A tryptophan on one of the target's helices marked one end of the site, which ran from there across a hydrophobic stretch of strand to a pair of arginines. The target was NADH-quinone oxidoreductase subunit C from Desulfurobacteriaceae, and the binder was a helical minibinder of 64 residues.

The target sequence: MRYVAPELVEKLKRTFPEAIESVEEFRGEVTVTVKKEFLLEFMRFLKVDKDFQMDMLVDVTAVDYPENEPRFVVVYHLRSLSKRHNLRVKCWAEGEEVPSVVDIWKTAEWTEREVYEMFGVRFTGRKLRKLLLPQKYPYFPLRKDFPLEGYEEPCEVWDWE

The starting binder: NMILEKLDEMEDALDEALVALQELLEILDKYGDEPPEETYILFLAIRQGIFIVDRMQQAVEDAQ

Folding the sequences together gives this model.
């Protein structure tokens, strides 16, 4: 499936001149980086606009840049069934948090929890609980400073509720 | 290309399944129901299928 056409990228730039930090294209793959404070407005537009109609949130993940501030970038993989195009959206997690998109795409219920438990990035405006790891598990396994052998933890430290 | 045509058909089926799952989640949320664990397992399977089909499409296109 192709990514959004160049004229749609130009539409985004015209519609959101203050929100977009960058647009990247690599081998036809389009990625738009959006400022945190505009993320919800931008994502709602992508969901409803007649030319985008991004009706699917396929995945939410994060990339860890341990030396950066902000350290984490949240990556959203959006797709439209009706328009048959993809878009990747990135948002730097200032303060290790971004607003939740769960009210826009309900699959974010799970994908945001996956990111939270693996990286420690918080999603504001929703109730957030770890999905697979214990709620009191103190480590984030996909951070680059997580040791390859892991940590030894007594069972009584973890809360399996 | 007949291979790409079948992969496109598989992509459409998986995308339709994901949209239907999102609609199910919206219905459950509207009535205050917690989604069954099986819906998350189904989401994982659909997401993985989408990624696999995308990779196969790219591999076929790169061989062209």
């Amino acid at each position: 499936m192709r990514y959004v056409a160049p004229e749609l990228v130009e539409k985004l730039k015209r519609t959101f001149p203050e929100a977009i930090e960058s647009v990247e294209e690599f081998r036809g793959e389009v990625t738009v980086t959006v400022k945190k404070e505009f993320l919800l407005e931008f994502m709602r537009f992508l969901k409803v606009d007649k030319d985008f109609q991004m009706d699917m949130l396929v995945d939410v993940t994060a990339v860890d840049y341990p030396e950066n501030e902000p350290r984490f970038v949240v990556v959203y993989h959006l797709r439209s069934l009706s328009k048959r195009h993809n878009l990747r959206v990135k948002c730097w997690a200032e303060g290790e948090e971004v607003p939740s998109v769960v009210d826009i795409w309900k699959t974010a219920e799970w994908t945001e929890r996956e990111v939270y438990e693996m990286f420690g990035v918080r999603f504001t405006g929703r109730k957030l609980r770890k999905l697979l790891l214990p709620q009191k598990y103190p480590y984030f396994p996909l951070r680059k400073d997580f040791p390859l052998e892991g940590y030894e933890e007594p069972c009584e430290v973890w809360d399996w509720e | 290309n007949m291979i790409l045509e079948k992969l496109d058909e598989m992509e459409d089926a998986l995308d339709e399944a994901l949209v239907a799952l999102q609609e199910l989640l919206e219905i459950l949320d509207k009535y205050g129901d917690e989604p069954p664990e099986e819906t998350y397992i189904l989401f994982l399977a659909i997401r993985q299928g989408i990624f696999i089909v995308d990779r196969m499409q790219q591999a076929v296109e790169d061989a062209q």

Every structure and binding outcome here came from computation, and none was measured. Each variant made one substitution in the parent, the best design up to that point, and was compared with it.

We begin on the binder's second helix, where the outcome of Ile50→Trp was a large loss of predicted binding. Isoleucine had rested against the target's Val58. Tryptophan kept that contact and reached the target's Arg79, but the binder's Asp54 lost its salt bridge to that arginine, and its Glu16 and Val19 left the target's Leu81. The bulky ring probably disturbed the neighbouring contacts.

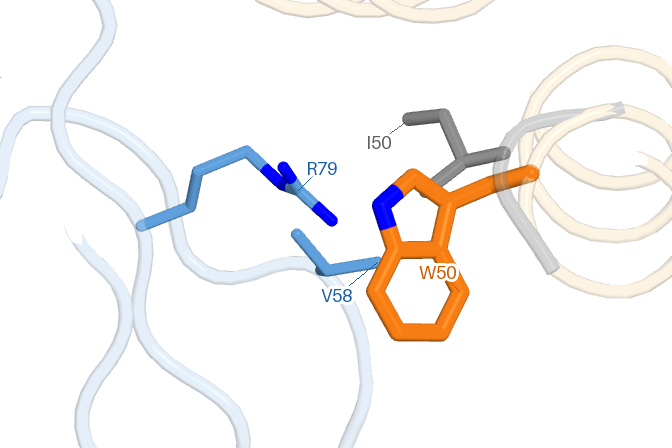
Ile50→Trp beside Val58 and Arg79, with the old side chain gray, the new one orange and target residues blue. Throughout, dashed lines are the polar contacts of just the one model drawn; the text counts only contacts that most of the models share.

On the first helix, the call for Asp15→Leu was that predicted binding stayed flat. Aspartate had touched the target's Met56 and paired with its Arg79. Leucine lay against Arg79 and the target's Leu81, while the binder's Glu16 and Val19 lost touch with Leu81. New hydrophobic contact may have roughly paid for what was lost, and the parent stood.

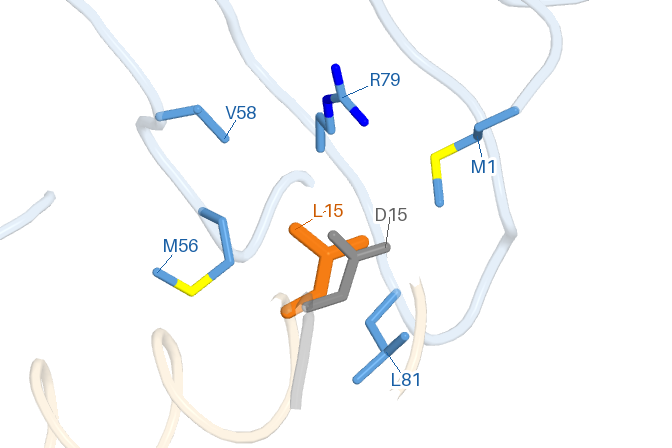
Asp15→Leu among the target's Met56, Arg79 and Leu81.

Leu28→Tyr, in the binder's first helix, gave a likely better binder than the parent, by prediction, and was carried forward. Neither side chain had a steady contact with the target, and the only interface change was that the binder's Pro35 left the target's Trp110. The contacts did not explain this gain.

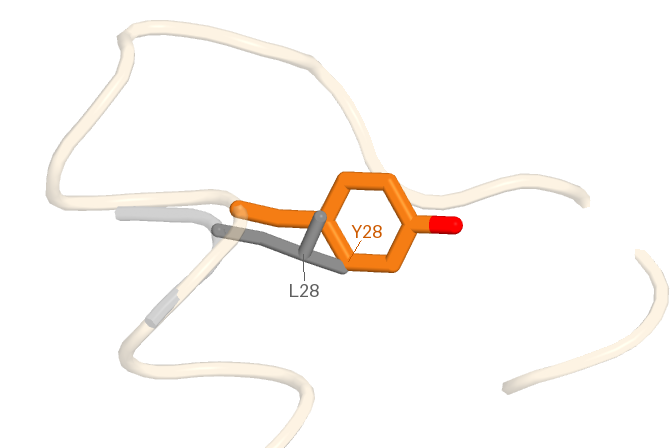
Leu28→Tyr, with no target residue near enough to draw.

The outcome of Asp12→Leu, early in the first helix, was no real change in predicted binding. Aspartate had formed a salt bridge with the target's Arg84, whereas leucine only grazed that residue and nearby Leu81. The binder's Asp15 picked up a bridge to Arg84, perhaps making up the difference. The parent kept its aspartate.

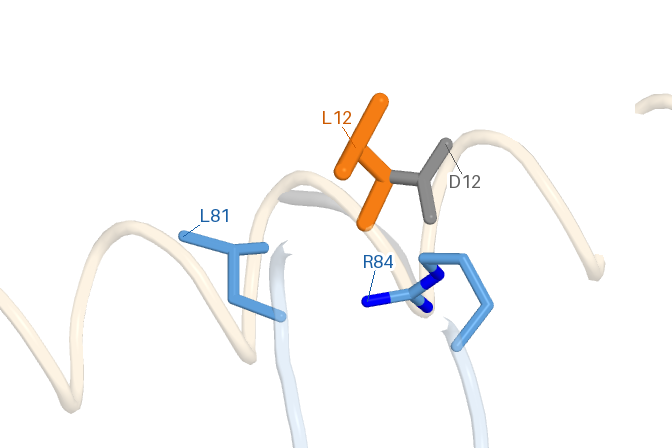
Asp12→Leu near the target's Leu81 and Arg84.

For Phe43→Gly, on the second helix, the call was that predicted binding was sharply down. The phenylalanine ring had nestled against Thr107, Trp110 and Thr111 on the target's helix. With glycine, the binder could not be placed with confidence, so there were no new contacts to interpret. Removing the ring presumably emptied a central packing site, and flexible glycine may also have weakened the binder's helix.

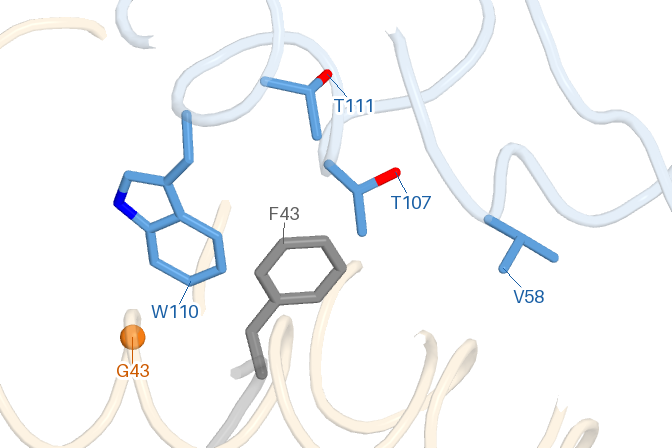
Phe43→Gly laid onto the parent's pose, with the target's Thr107, Trp110 and Thr111.

Leu18→Phe in the binder was predicted to bind better than the parent, and this variant took its place. From the middle of the first helix, leucine had touched the target's Met56 and Val58. Phenylalanine held on to both and added the target's Leu57 and Thr107. The larger, flat side chain seemed to fill the space between the target's strand and helix more completely.

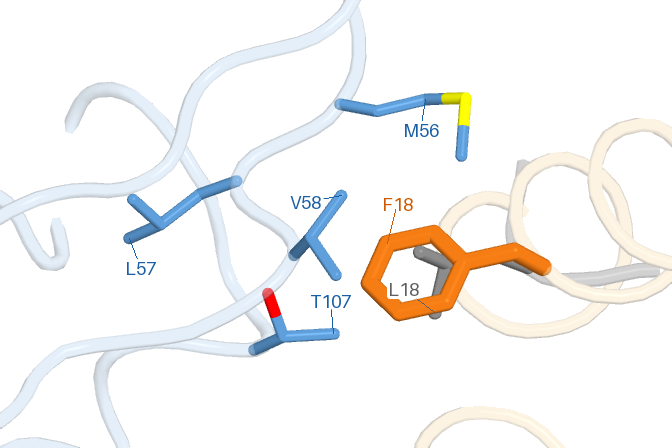
Leu18→Phe with the target's Met56, Leu57, Val58 and Thr107.

The outcome of Thr39→Tyr, on the second helix, was a steep loss of computed binding. Both side chains leaned on the target's Trp110. Elsewhere, the binder's Pro35 regained contact with that tryptophan, while its Phe18 came away from the target's Thr107. Tyrosine may have been too large here and shifted how the binder sat, though these modest changes hardly accounted for so large a drop.

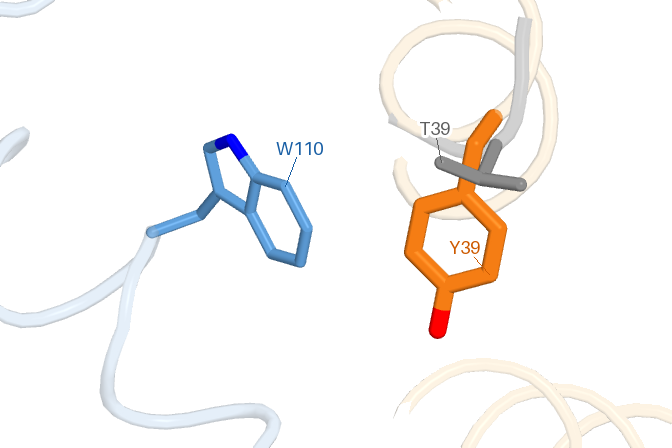
Thr39→Tyr beside the target's Trp110.

The call for Gln48→Ser was flat predicted binding, so the parent stayed. Neither residue at this second-helix position engaged the target steadily, which probably explained the tolerance. The binder's Gln22 gained a hydrogen bond to the backbone of the target's Leu57, with no evident benefit.

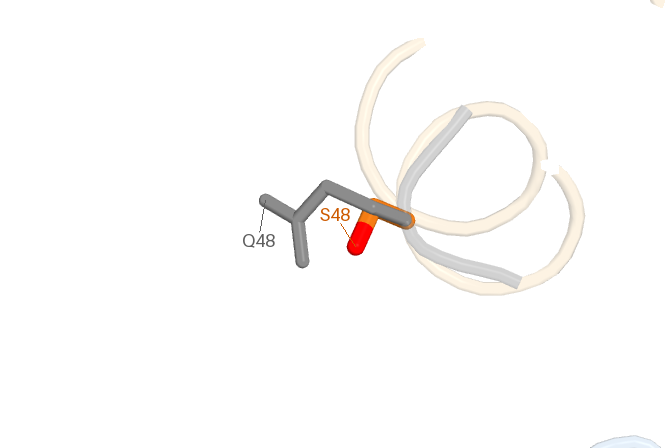
Gln48→Ser, with no target residue within drawing distance.

Gln22→His, in the binder's first helix, was modelled as on par with the parent and was not kept. Glutamine had hydrogen-bonded to the backbone of the target's Asp55 and touched its Thr107. Histidine instead lay against the target's Trp105 and Lys106, bonding to the latter's backbone, and the binder's Ile50 settled onto the target's Val58. It looked like an even trade of backbone partners.

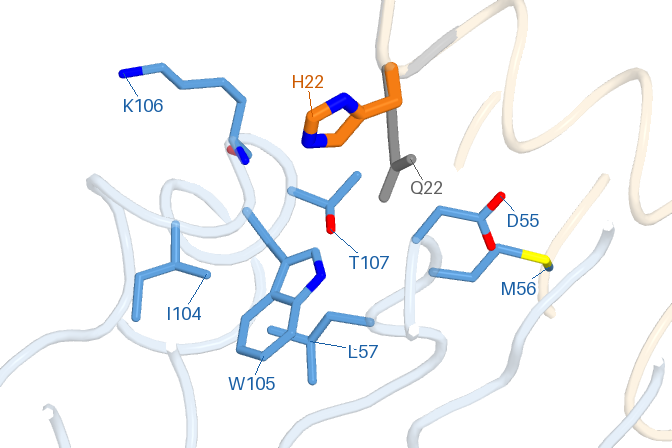
Gln22→His among the target's Asp55, Trp105, Lys106 and Thr107.

Back on the second helix, the outcome of Tyr40→Gly was a heavy loss of predicted binding. Tyrosine had covered the target's Trp110 and Leu131 and made a hydrogen bond to its Glu114. Glycine scarcely reached Trp110. An aromatic ring with a polar tip suited this mixed surface, though the variant could not separate the value of the packing, the hydrogen bond and helix stability.

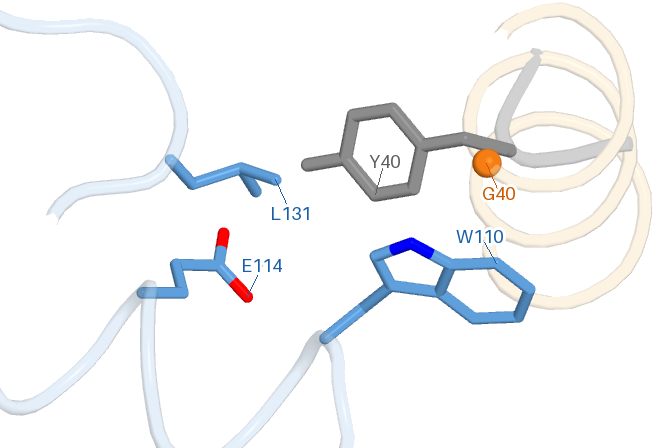
Tyr40→Gly with the target's Trp110, Glu114 and Leu131.

For Arg47→Leu, further along that helix, the call was that computed binding was far down. Arginine had stretched along the target's Val58 and Asp59, forming salt bridges with its Asp59 and Glu114. Leucine retained only Val58, and the binder's Tyr40 also lost its hydrogen bond to Glu114. This acidic patch apparently needed a positive partner, which a hydrocarbon side chain could not supply.

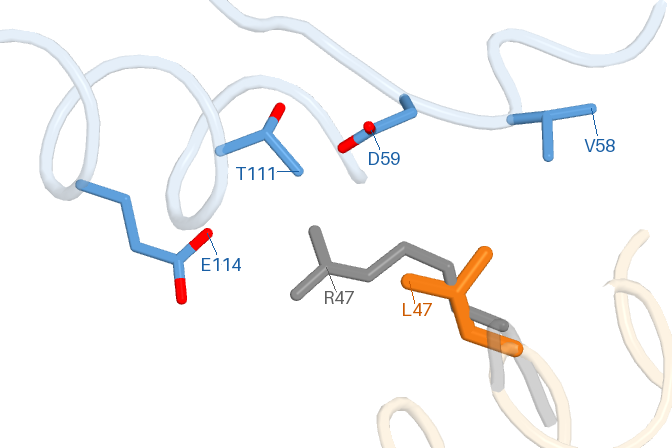
Arg47→Leu with the target's Val58, Asp59 and Glu114.

Asp29→Ala in the binder was expected to bind about as well as the parent, which remained in place. Late in the first helix, aspartate had lain against the target's Lys106 in a salt bridge, and alanine only brushed it. Ion pairs at the edge of an interface often contribute little because water competes for both charges, and that may have applied here.

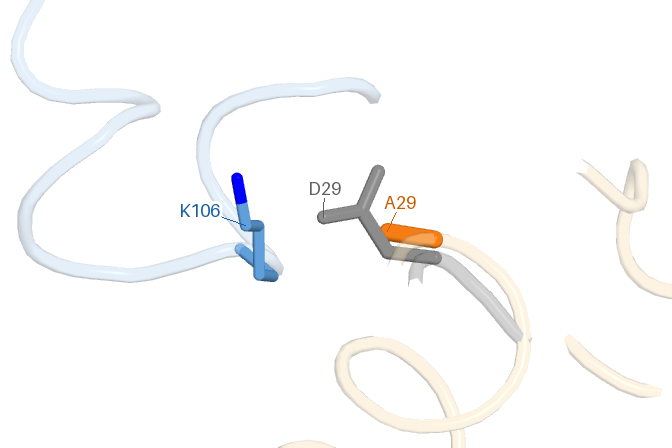
Asp29→Ala beside the target's Lys106.

One helical turn earlier, the outcome of Leu25→Asp was a loss of predicted binding. Leucine had fitted against the target's Lys106, Thr107 and Trp110, and aspartate kept only the tryptophan. No salt bridge formed with the lysine. The target seemed to offer mainly nonpolar surface here, a poor setting for a short, charged side chain.

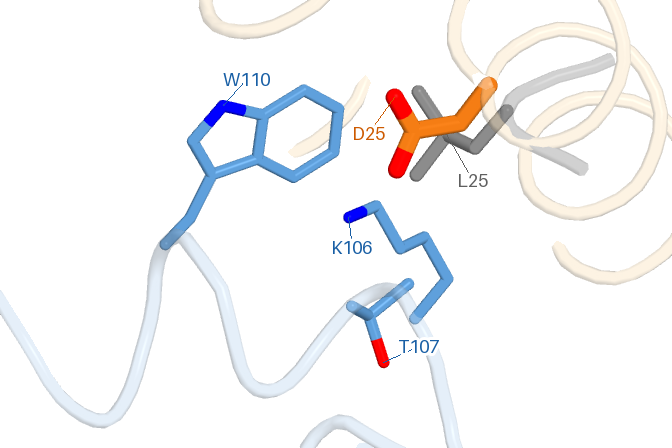
Leu25→Asp with the target's Lys106, Thr107 and Trp110.

Asp12→Leu came up again, now in the parent carrying Phe18, and the call was that predicted binding was up. This variant became the parent. As before, leucine gave up the salt bridge to the target's Arg84 and only skimmed it and Leu81, while the binder's Asp15 took over the bridge. The same contact changes had earlier brought no gain, so they did not explain the difference. The benefit may have depended on Phe18, or partly reflected variation between predictions.

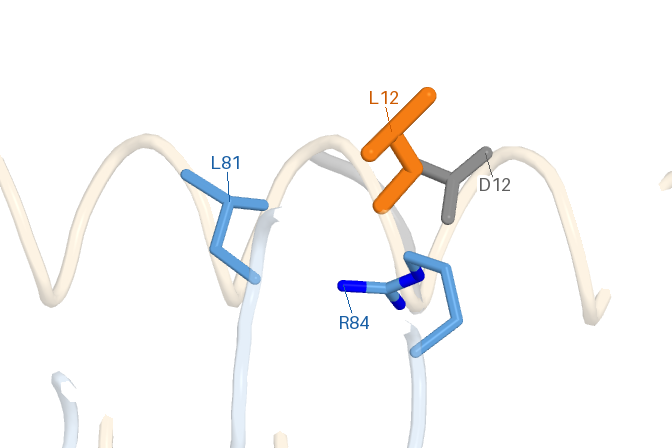
Asp12→Leu alongside the target's Leu81 and Arg84.

Asp15→Asn in the binder was computed to be level with the parent and was not adopted. Aspartate had been bridging to the target's Arg79 and Arg84. Asparagine kept the contact with the target's Met56 and hydrogen-bonded to Arg79, while the binder's Glu11 lost its own bridge to Arg79. Together with the earlier leucine variant, this suggested that position 15 did not require a charge.

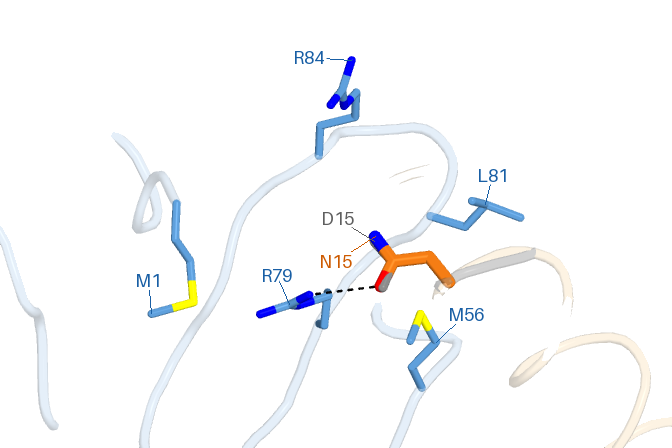
Asp15→Asn among the target's Met56, Arg79 and Arg84.

The outcome of Gln22→Asn was no real change in modelled binding, and glutamine stayed. The shorter amide gave up the bond to the backbone of the target's Asp55 and bonded to the backbone of its Lys106 and Thr107 instead. As with histidine, a polar side chain here seemed able to find another partner of similar worth.

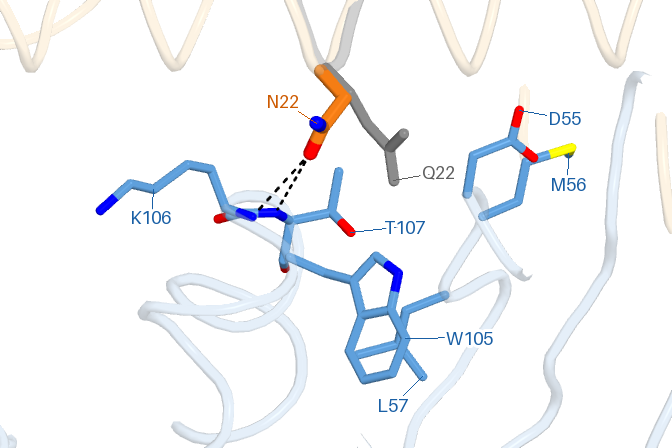
Gln22→Asn with the target's Asp55, Lys106 and Thr107.

The call for Ile50→Lys was that predicted binding was down. In this parent, isoleucine made only glancing contact with the target's Met56, Val58 and Arg79. Lysine lay against Val58 but brought its positive charge close to Arg79. The binder's Glu11 and Asp15 gained packing against that arginine, yet its Asp54 lost the bridge to it, and Asp15 lost the bridge to the target's Arg84. Repulsion plausibly unsettled these pairings.

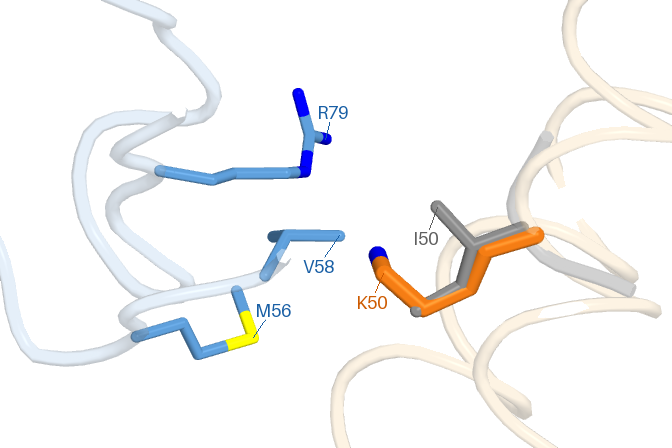
Ile50→Lys near the target's Met56, Val58 and Arg79.

Ile50→Asp in the binder gave what was predicted to be a far poorer binder than the parent. In place of isoleucine's light contacts, aspartate made a salt bridge with the target's Arg79, but the binder's Glu11 and Asp54 both lost theirs. Tryptophan, lysine and aspartate had each broken the Asp54 bridge, so isoleucine's merit was probably that it sat beside a hydrophobic patch without disturbing the arginine.

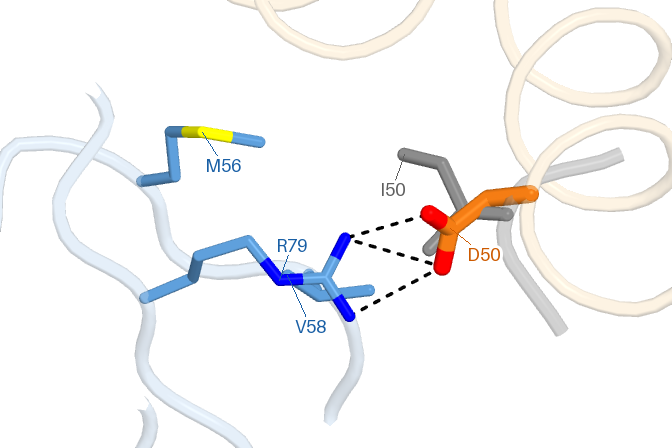
Ile50→Asp near the target's Met56, Val58 and Arg79.

The best design overall carried Leu28→Tyr, Leu18→Phe and Asp12→Leu. It was predicted to bind far better than the start, and its interface was modelled with confidence.

Its sequence: NMILEKLDEMELALDEAFVALQELLEIYDKYGDEPPEETYILFLAIRQGIFIVDRMQQAVEDAQ

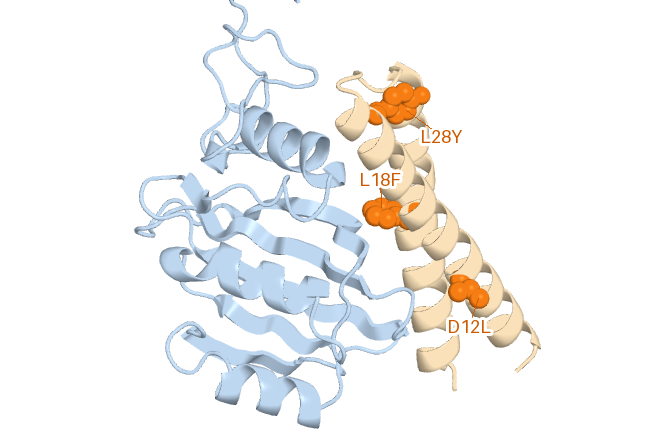
The final complex, with the target pale blue, the binder pale orange and side chains that differ from the start as orange spheres.

So what did this target want from a binder? The predictions favored aromatic and hydrophobic cover around the target's Trp110, supplied by the binder's Phe43, Tyr40 and Leu25. They favored phenylalanine over leucine at binder position 18, spanning the target's strand and helix, and arginine at 47, facing the target's Asp59 and Glu114. Tyrosine at binder position 28 and, in the later parent, leucine at 12 were also preferred, for reasons the contacts left open.

There was latitude at binder positions 15, 29 and 48, and among polar side chains at 22. The predictions argued against stripping the rings from 40 or 43, trading the charge at 47 for leucine, placing an acid at 25, or putting a large ring at 39. At 50 they favored a moderate, nonpolar side chain, avoiding both bulk and charge beside the target's Arg79.